Refining a nanobody against a GH84 domain-containing protein

The target is a GH84 domain-containing protein, or possibly one domain of it, from candidate division WOR-3 bacterium 4484_100: MKSKLFGVVEGFYGKPYTFSERYDLITFLKQIGGNTYIYGPKSDPYHRRRWTIPYPKNILEKLSRLNEYAQTSGIKFIYALSPIKSANLVRVIKKIESIIEIGIKLVLILTE

The starting binder is a 112-residue nanobody: EVQLVESGGGLVQAGGSLRLSCVASGITISNRGLAWYRQPPGNERDWVATINRFGLNYADSVKGRFTVSRDNAKNTLYLQMNSLEPEDTATYYCWDPDNAIWGQGTLVTVSS

The predicted pose of the binder on its target:
Amino acid sequence: MKSKLFGVVEGFYGKPYTFSERYDLITFLKQIGGNTYIYGPKSDPYHRRRWTIPYPKNILEKLSRLNEYAQTSGIKFIYALSPIKSANLVRVIKKIESIIEIGIKLVLILTE
Amino acid sequence: EVQLVESGGGLVQAGGSLRLSCVASGITISNRGLAWYRQPPGNERDWVATINRFGLNYADSVKGRFTVSRDNAKNTLYLQMNSLEPEDTATYYCWDPDNAIWGQGTLVTVSS
């Protein structure tokens, strides 16, 4: 099986893209023949600093809708989890389950 | 306050056309990502179309029949629906990903 990744990682520090801008990015990726978007902005506290705290419902809805848009656009949506501390296996599994529950199929774990 | 208000729904015969409107207030829609979704009776909301600065994207089930446009002066998003089929029967919503805001919806019923 071959897997080629062509896309963008939103993993920088500072001000993250807005969700509207993430729709822009998915549309751009589709137009240029990209296939992958990785969500992991360092300033999202639920991805990194406070990763064990559940996302608020409105943020989960934004993520769920963005994931659906990526999938229907032929773009793999990969959620990056970057546990900054206390990353035992039970907590990591619980976090992954919450992300999978909203339909995201791919999770990348970035340890420090 | 961000508000989205859909209108233009109604009862139409199969093969007919309707034009839906989504009037936005509290945001400026120019060069900004917005989307149409629909919820068939008894089902979940499904993505229909997106308009953003990189162009237009449509669900496969509506390609060639539906067209999204916007009028920046009226701050209004449109969905032109042609060649309607009974399977297009749904409540249609517009979605602002930045604010996680739905409109109230406008019902489209397509009779055979």
């Amino acid at each position: 099986m071959k897997s080629k990744l062509f896309g963008v990682v939103e993993g920088f520090y500072g001000k993250p893209y807005t969700f509207s801008e993430r729709y822009d990015l998915i549309t751009f990726l589709k137009q240029i023949g990209g296939n992958t978007y990785i969500y992991g902005p360092k300033s999202d506290p639920y991805h990194r600093r406070r990763w064990t705290i559940p996302y608020p419902k409105n943020i989960l809805e934004k993520l769920s809708r963005l994931n659906e848009y990526a999938q229907t656009s032929g773009i793999k949506f990969i959620y990056a989890l970057s546990p900054i501390k206390s990353a035992n296996l039970v907590r990591v599994i619980k976090k992954i389950e919450s992300i999978i529950e909203i339909g995201i199929k791919l999770v990348l774990i970035l340890t420090e | 306050e961000v508000q989205l208000v859909e209108s233009g729904g109604g009862l139409v015969q199969a093969g007919g056309s309707l034009r839906l409107s989504c009037v936005a207030s509290g945001i400026t829609i120019s060069n900004r990502g917005l989307a149409w979704y629909r919820q068939p009776p008894g089902n979940e909301r499904d993505w229909v179309a997106t308009i953003n600065r990189f162009g237009l994207n449509y669900a496969d089930s509506v390609k060639g029949r539906f067209t999204v446009s916007r009028d920046n002066a009226k701050n209004t998003l449109y969905l032109q629906m042609n060649s309607l089929e009974p399977e297009d029967t749904a409540t249609y919503y517009c979605w602002d990903p930045d604010n996680a805001i739905w409109g109230q919806g406008t019902l489209v019923t397509v009779s055979s």

The site is a mostly helical surface formed by two stretches of the target. One runs from T18 to Q31 and includes S20, Y23, D24, T27 and F28. The other runs from N58 to S73 and includes E61, K62, R65 and Y69. The nanobody meets them with its three CDR loops and part of its framework.

All structures and binding outcomes here are computed, not measured. Residues are numbered sequentially along each chain, without an antibody numbering scheme. Each trial alters the parent, meaning the best design so far, and changes always refer to binder residues.

Trial 1. N52F/G55Y/P97R alters CDR2 and CDR3. N52 lies against target D24 and T27 and hydrogen-bonds to T27, G55 has no steady contact, and P97 rests on target F19, S20 and Y23. In this variant, the predicted bond with the target is far weaker than in the parent. No reliable binding arrangement emerges. All three side chains grow, so crowding is plausible, but their effects cannot be separated.

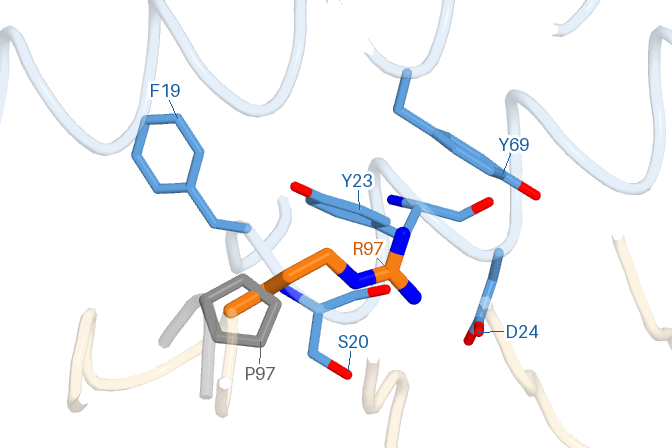
P97R overlaid on the parent's pose near target F19, S20 and Y23, with the old side chain gray, the new one orange and target residues blue. Throughout, dashed lines are the polar contacts of just the one model drawn; a bond that most other predictions lack is treated as absent in the text.

Trial 2. In G33R/F54K/D98P, the CDR1 glycine being replaced bonds to target S20 through its backbone. F54 covers target D24, T27 and F28, while D98 hydrogen-bonds to target T18, K62 and the backbone of F19 and S20. With these changes, the binder may well bind much less avidly. The model cannot place it with confidence. Proline cannot reproduce aspartate's side-chain bonds, and the two new positive charges may also fit poorly.

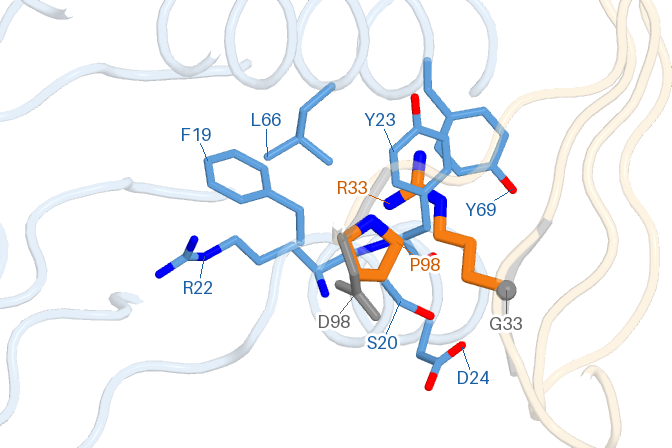
D98P and G33R overlaid on the parent's pose, near target F19, S20 and Y23.

Trial 3. G33A/N57L/A100N reaches all three loops. G33 has its backbone bond to target S20, N57 hydrogen-bonds to target K30, Y69 and S73, and A100 touches target K62. The changes are predicted to render the binder more potent at binding than the parent. A33 keeps its bond and adds contact with S20 and Y23, L57 trades hydrogen bonds for packing against the same partners, and N100 bonds to target N58 and E61. Framework D46 also no longer sits near the like-charged target E68, although framework bonds to Y23 and E68 are lost. Any of the changes could contribute, and all three are carried forward.

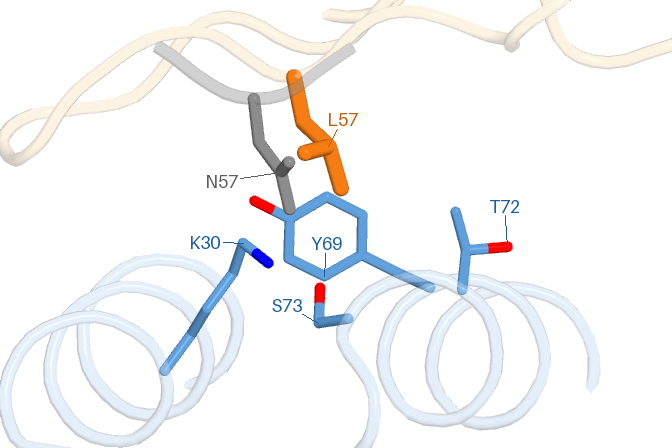
N57L beside target K30, Y69, T72 and S73.

Trial 4. W95F/D98R/N100V is confined to CDR3. W95 leans on target R65, D98 grips the target backbone at F19 and S20, and N100 bonds to target N58 and E61. As long as these changes are included, the binder is expected to underperform the parent badly. Its position becomes uncertain. Backbone NH groups at the start of a helix generally suit an acid, so arginine at 98 is a likely mismatch, and valine cannot make the side-chain bonds of N100.

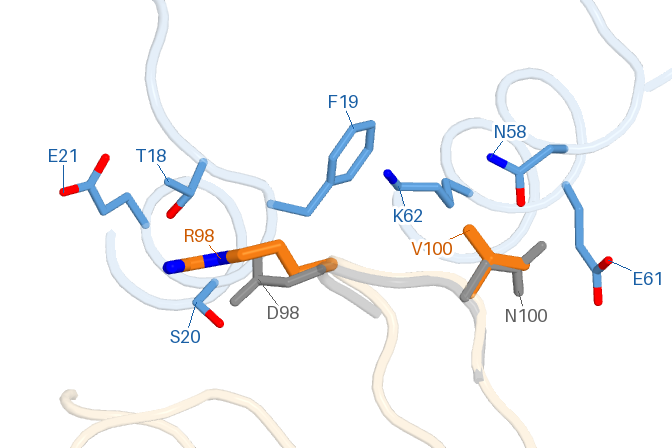
D98R and N100V overlaid on the parent's pose, near target F19, S20, N58 and E61.

Trial 5. A33V/N52R/W95D replaces the alanine against target S20 and Y23, the asparagine bonded to target T27 and Y69, and the tryptophan on target R65. Incorporating it is predicted to reduce affinity sharply. No dependable complex is found. Aspartate might seem a natural partner for R65, but it gives up a broad ring surface, while valine and arginine may overfill their places.

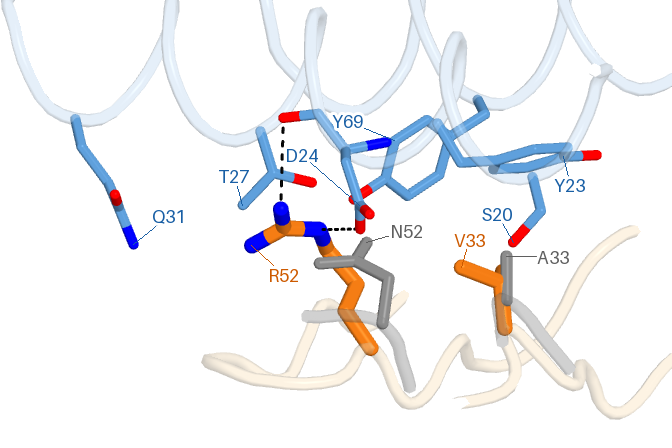
N52R and A33V near target S20, Y23, D24 and T27.

Trial 6. R53K/G55R acts on CDR2, where R53 forms a salt bridge with target D24 and G55 only grazes target T27. The computed verdict is strongly destabilizing for binding. The binder has no well-defined placement. Lysine keeps the charge but lacks arginine's forked hydrogen-bonding tip, and position 55 may have little room for a side chain. Either could be responsible.

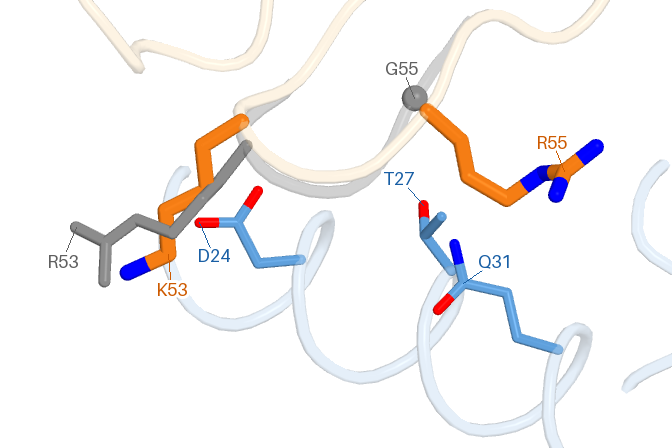
R53K and G55R near target D24, T27 and Q31.

Trial 7. N52S shortens the CDR2 residue that touches target T27 and hydrogen-bonds to T27 and Y69. In the N52S variant, the modelled bond with the target is stronger than in the parent. Serine loses those hydrogen bonds and nestles against D24 and T27. Binder R53 now also lies against D24, L57 reaches T27, and Y37 regains its bond to target Y23, while a few other contacts lapse. The smaller residue probably lets the loop settle better, and it is kept.

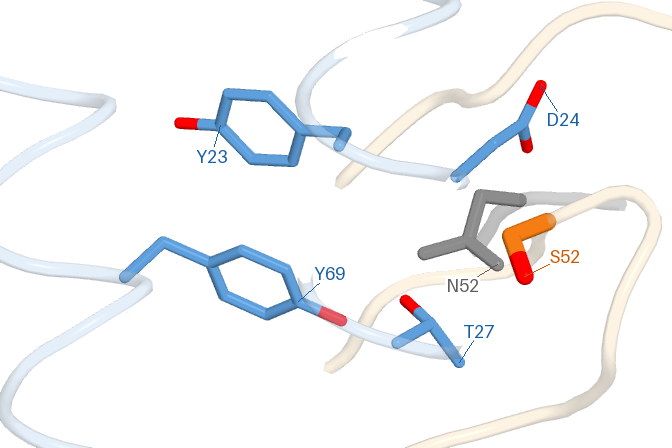
N52S among target Y23, D24, T27 and Y69.

Trial 8. T50R/N100L replaces a CDR2 threonine resting on target Y69 and the asparagine that bonds to target N58 beside E61 and K62. With this pair, the binder may well bind far less avidly. The prediction yields no trustworthy docking. Arginine may be too long for the space by Y69, and leucine offers no polar group to a very polar patch.

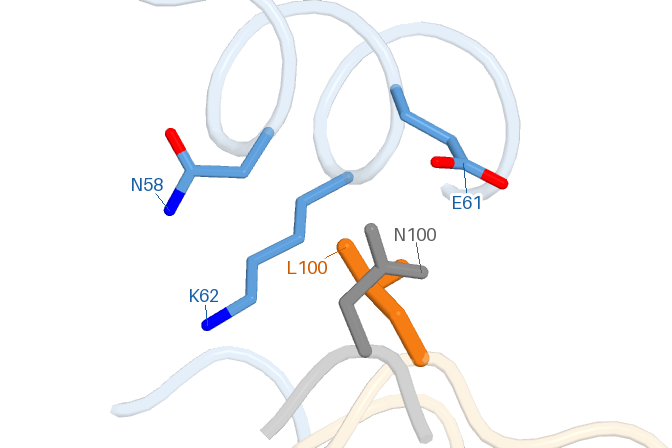
N100L beside target N58, E61 and K62.

Trial 9. G55L puts a side chain on the CDR2 glycine that brushes target T27 and Q31. It is predicted to render the binder much less potent at binding than the parent. No convincing pose remains. This lone change shows that a residue with hardly any contact can still matter: glycine may permit a backbone turn, or a close approach to the helix, that leucine cannot.

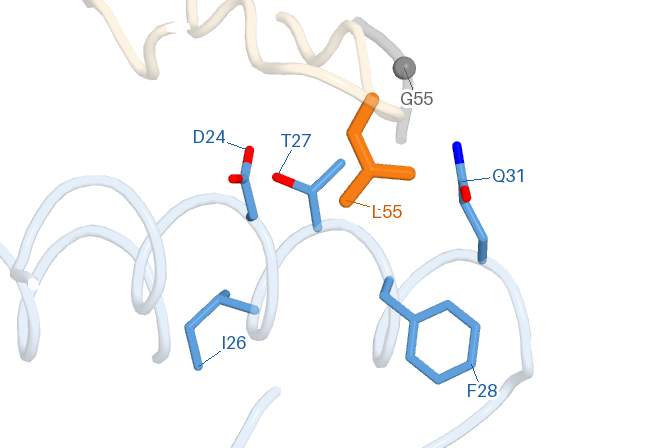
G55L overlaid on the parent's pose, near target T27, F28 and Q31.

Trial 10. T50R/S52G/G55R reworks CDR2, where T50 meets target Y69, S52 meets target D24 and T27, and G55 skims T27 and Q31. As long as these changes are present, the binder is expected to trail the parent by a wide margin. The model settles on no clear arrangement. Losing G55 could suffice, as in trial 9, so little can be concluded about the other two changes.

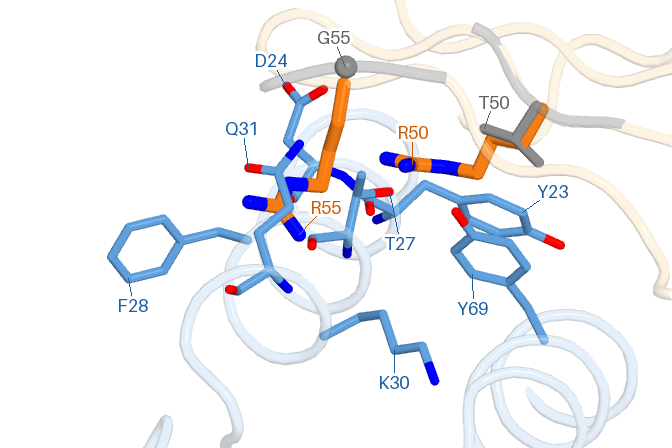
T50R and G55R overlaid on the parent's pose, near target T27, Q31 and Y69.

Trial 11. T50D/N100S exchanges the threonine on target Y69 and the asparagine bonded to target N58 for other small polar residues. Incorporating the pair is predicted to lower affinity greatly. The complex cannot be modelled reliably. Burying a charge beside an aromatic ring may be costly, and serine may be too short to reach N58.

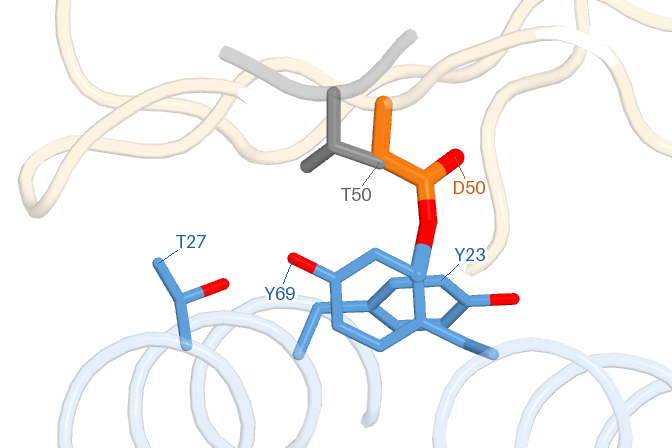
T50D near target Y23, T27 and Y69.

Trial 12. D98L/N100H alters two polar CDR3 residues. D98 bonds to target T18 and the backbone of F19 and S20, and N100 bonds to target N58. The predicted verdict is heavily destabilizing for binding. The binder's placement is unresolved. Leucine resembles aspartate in shape but its side chain accepts no hydrogen bonds, a likely cost here, though histidine's share is unknown.

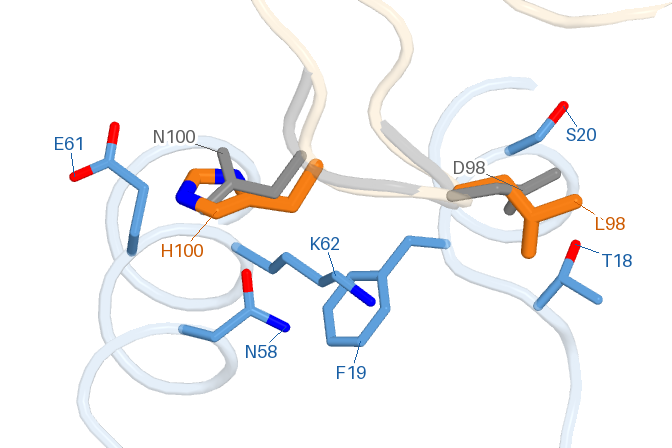
D98L and N100H overlaid on the parent's pose, near target T18, F19, S20 and N58.

Trial 13. T50I/R53W/W95F changes the residue on target Y69, the arginine now bridging target E21 and D24, and the tryptophan against target Y23 and R65. In this variant, the computed bond with the target is much weaker than in the parent. No credible binding mode appears. Tryptophan at 53 cannot form salt bridges, and the smaller ring at 95 may cover less of the target.

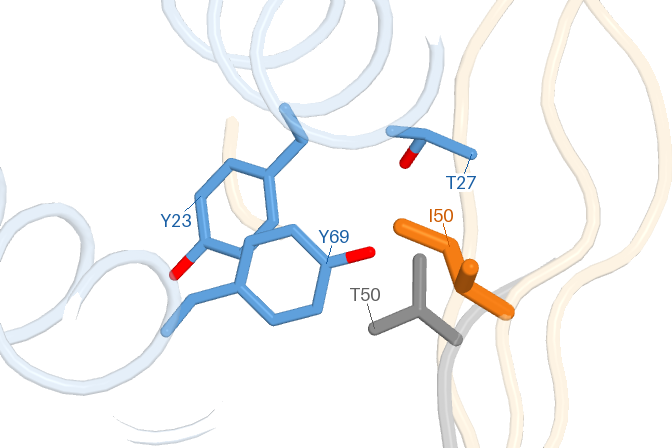
T50I near target Y23, T27 and Y69.

Trial 14. F54V/L56T alters neighbors in CDR2. F54 contacts target D24 and F28 and makes a backbone bond to target Q31, whereas L56 has no lasting contact. With both changes, the binder may well bind more avidly, according to the prediction. V54 keeps those interactions and adds T27, while T56 stays clear of the target. Binder D98 gains a bond to target S20, but Y37 and W95 lose touch with Y23, and S52 with T27. Compact valine may fit the helix better, or threonine may help the loop indirectly. Both pass into the parent.

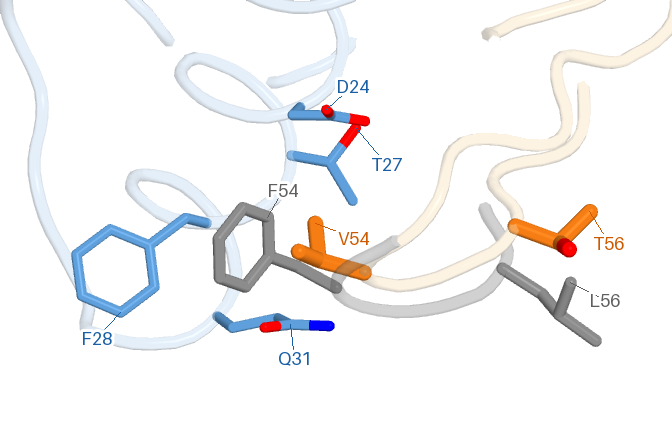
F54V and L56T near target D24, T27, F28 and Q31.

Trial 15. W95Q/P97Y/D98E returns to CDR3. W95 lies on target R65, P97 on target Y23, and D98 bonds to both the backbone and side chain of target S20. The changes are predicted to make the binder far less potent at binding than the parent. Q95 scarcely reaches R65, though Y97 still meets Y23. E98 keeps the backbone bonds but loses the S20 side chain, and binder N100 loses target N58 and K62. Together the changes seem to loosen the loop's fit, even with the acid preserved.

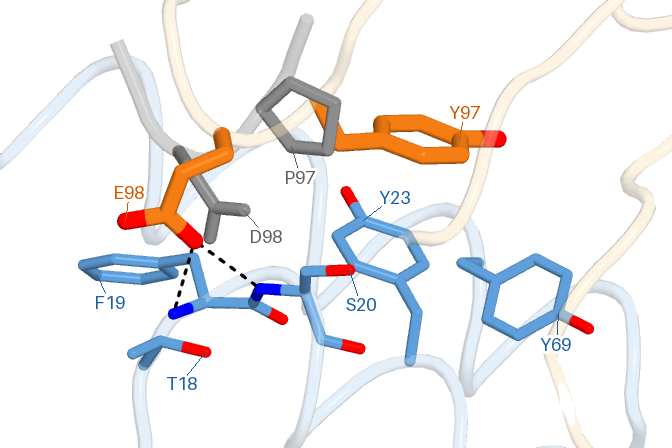
D98E and P97Y near target T18, F19, S20 and Y23.

Trial 16. P97I/D98Y replaces the proline against target Y23 and the aspartate holding target F19 and S20. As long as this pair is included, the binder is expected to fall well short of the parent. Its pose is no longer dependable. The loop probably misses proline's rigidity, the compact acid, or both.

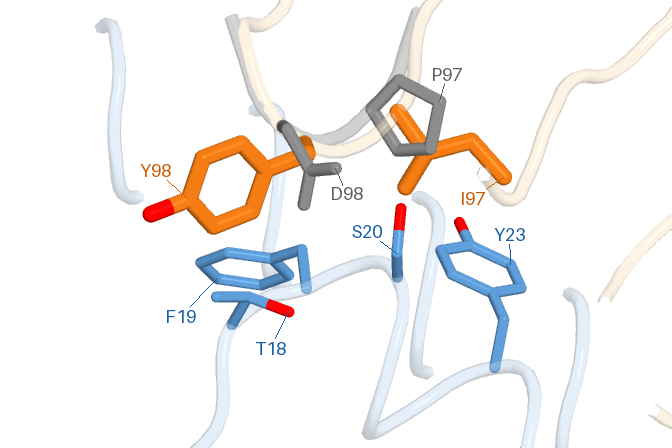
D98Y and P97I overlaid on the parent's pose, near target T18, F19, S20 and Y23.

Trial 17. R53Y/P97S/N100Y alters the salt bridge to target D24, the contact with target Y23, and the residue bonded to target N58 and E61. Incorporating it is predicted to cut affinity steeply. Y53 retains only the backbone bond to D24, and S97 makes just glancing contacts. Y100 spreads over N58, E61 and K62 and still bonds to E61, while binder S52 gains bonds to target D24 and T27. These gains apparently fail to offset the lost salt bridge and proline contact.

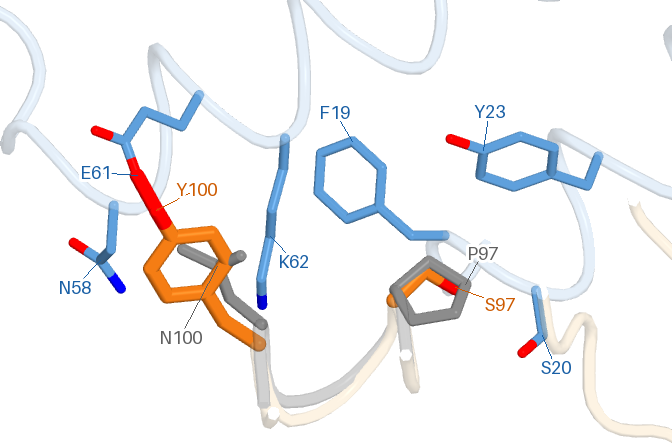
N100Y and P97S near target S20, Y23, N58, E61 and K62.

Trial 18. G55Y tests alone a change from trial 1, at the glycine lightly touching target T27 and Q31. The modelled verdict is severely destabilizing for binding. The binder cannot be positioned with any certainty. Tyrosine fares like leucine, supporting the inference that this spot needs glycine's small size or backbone freedom.

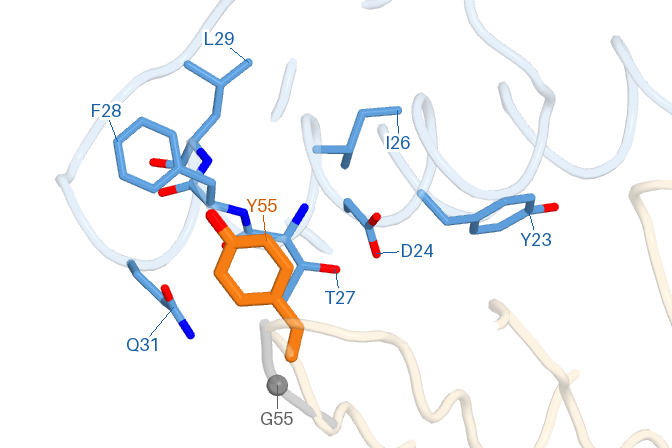
G55Y overlaid on the parent's pose, near target D24, T27, F28 and Q31.

Trial 19. S52P/R53K/L57V changes the two CDR2 residues against target D24, including its salt-bridge partner, and the leucine spanning target T27, K30 and Y69. In this variant, the predicted bond with the target is weaker than in the parent. P52 touches Y23, D24 and T27, but K53 loses the salt bridge and V57 reaches only Y69. Binder V54 also lets go of D24 and F28. These losses probably outweigh the extra contact at 52.

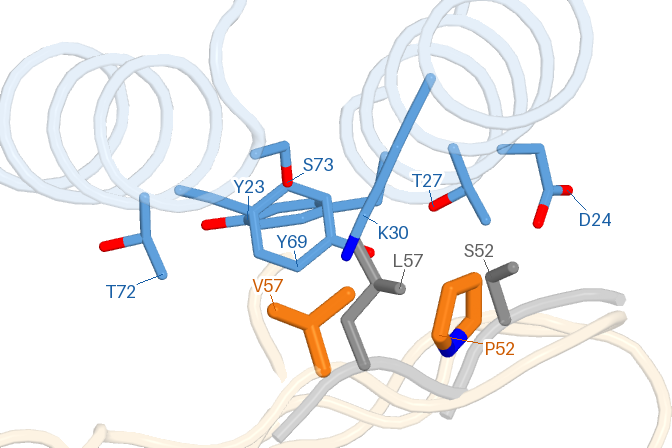
L57V and S52P near target Y23, D24, T27, K30 and Y69.

The best design overall comes from trial 14 and carries G33A/N52S/F54V/L56T/N57L/A100N. It is predicted to bind far better than the start, with moderate confidence in the modelled interface. Its sequence is: EVQLVESGGGLVQAGGSLRLSCVASGITISNRALAWYRQPPGNERDWVATISRVGTLYADSVKGRFTVSRDNAKNTLYLQMNSLEPEDTATYYCWDPDNNIWGQGTLVTVSS

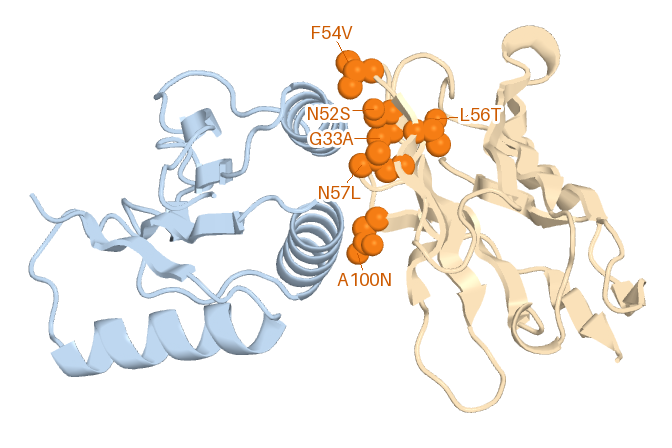
The final complex, with the target pale blue, the binder pale orange and side chains that differ from the start as orange spheres.

On this target, the predictions favor compact side chains against the first helix, with polar anchors nearby. The clearest preferences, from single changes, are serine over asparagine at binder position 52 and glycine over leucine or tyrosine at 55.

The rest is inferred from combined changes and contacts. For anchors, the predictions favor D98 at the target's F19 and S20 backbone, R53 paired with target D24, and N100 bonding to target N58 and E61. For close packing, they favor A33 and P97 against target Y23, T50 on Y23 and Y69, V54 by T27 and F28, and L57 across T27, K30 and Y69. The binder's aromatic Y37, W95 and W102 cover target R65, and W47 meets Y69.

The predictions argue against bulk at 55 and, less directly, against large residues at 33 and 52, charges at 50, and replacing W95 or P97. They also urge caution with conservative swaps at the anchors, since neither lysine at 53 nor glutamate at 98 reproduces all the original contacts.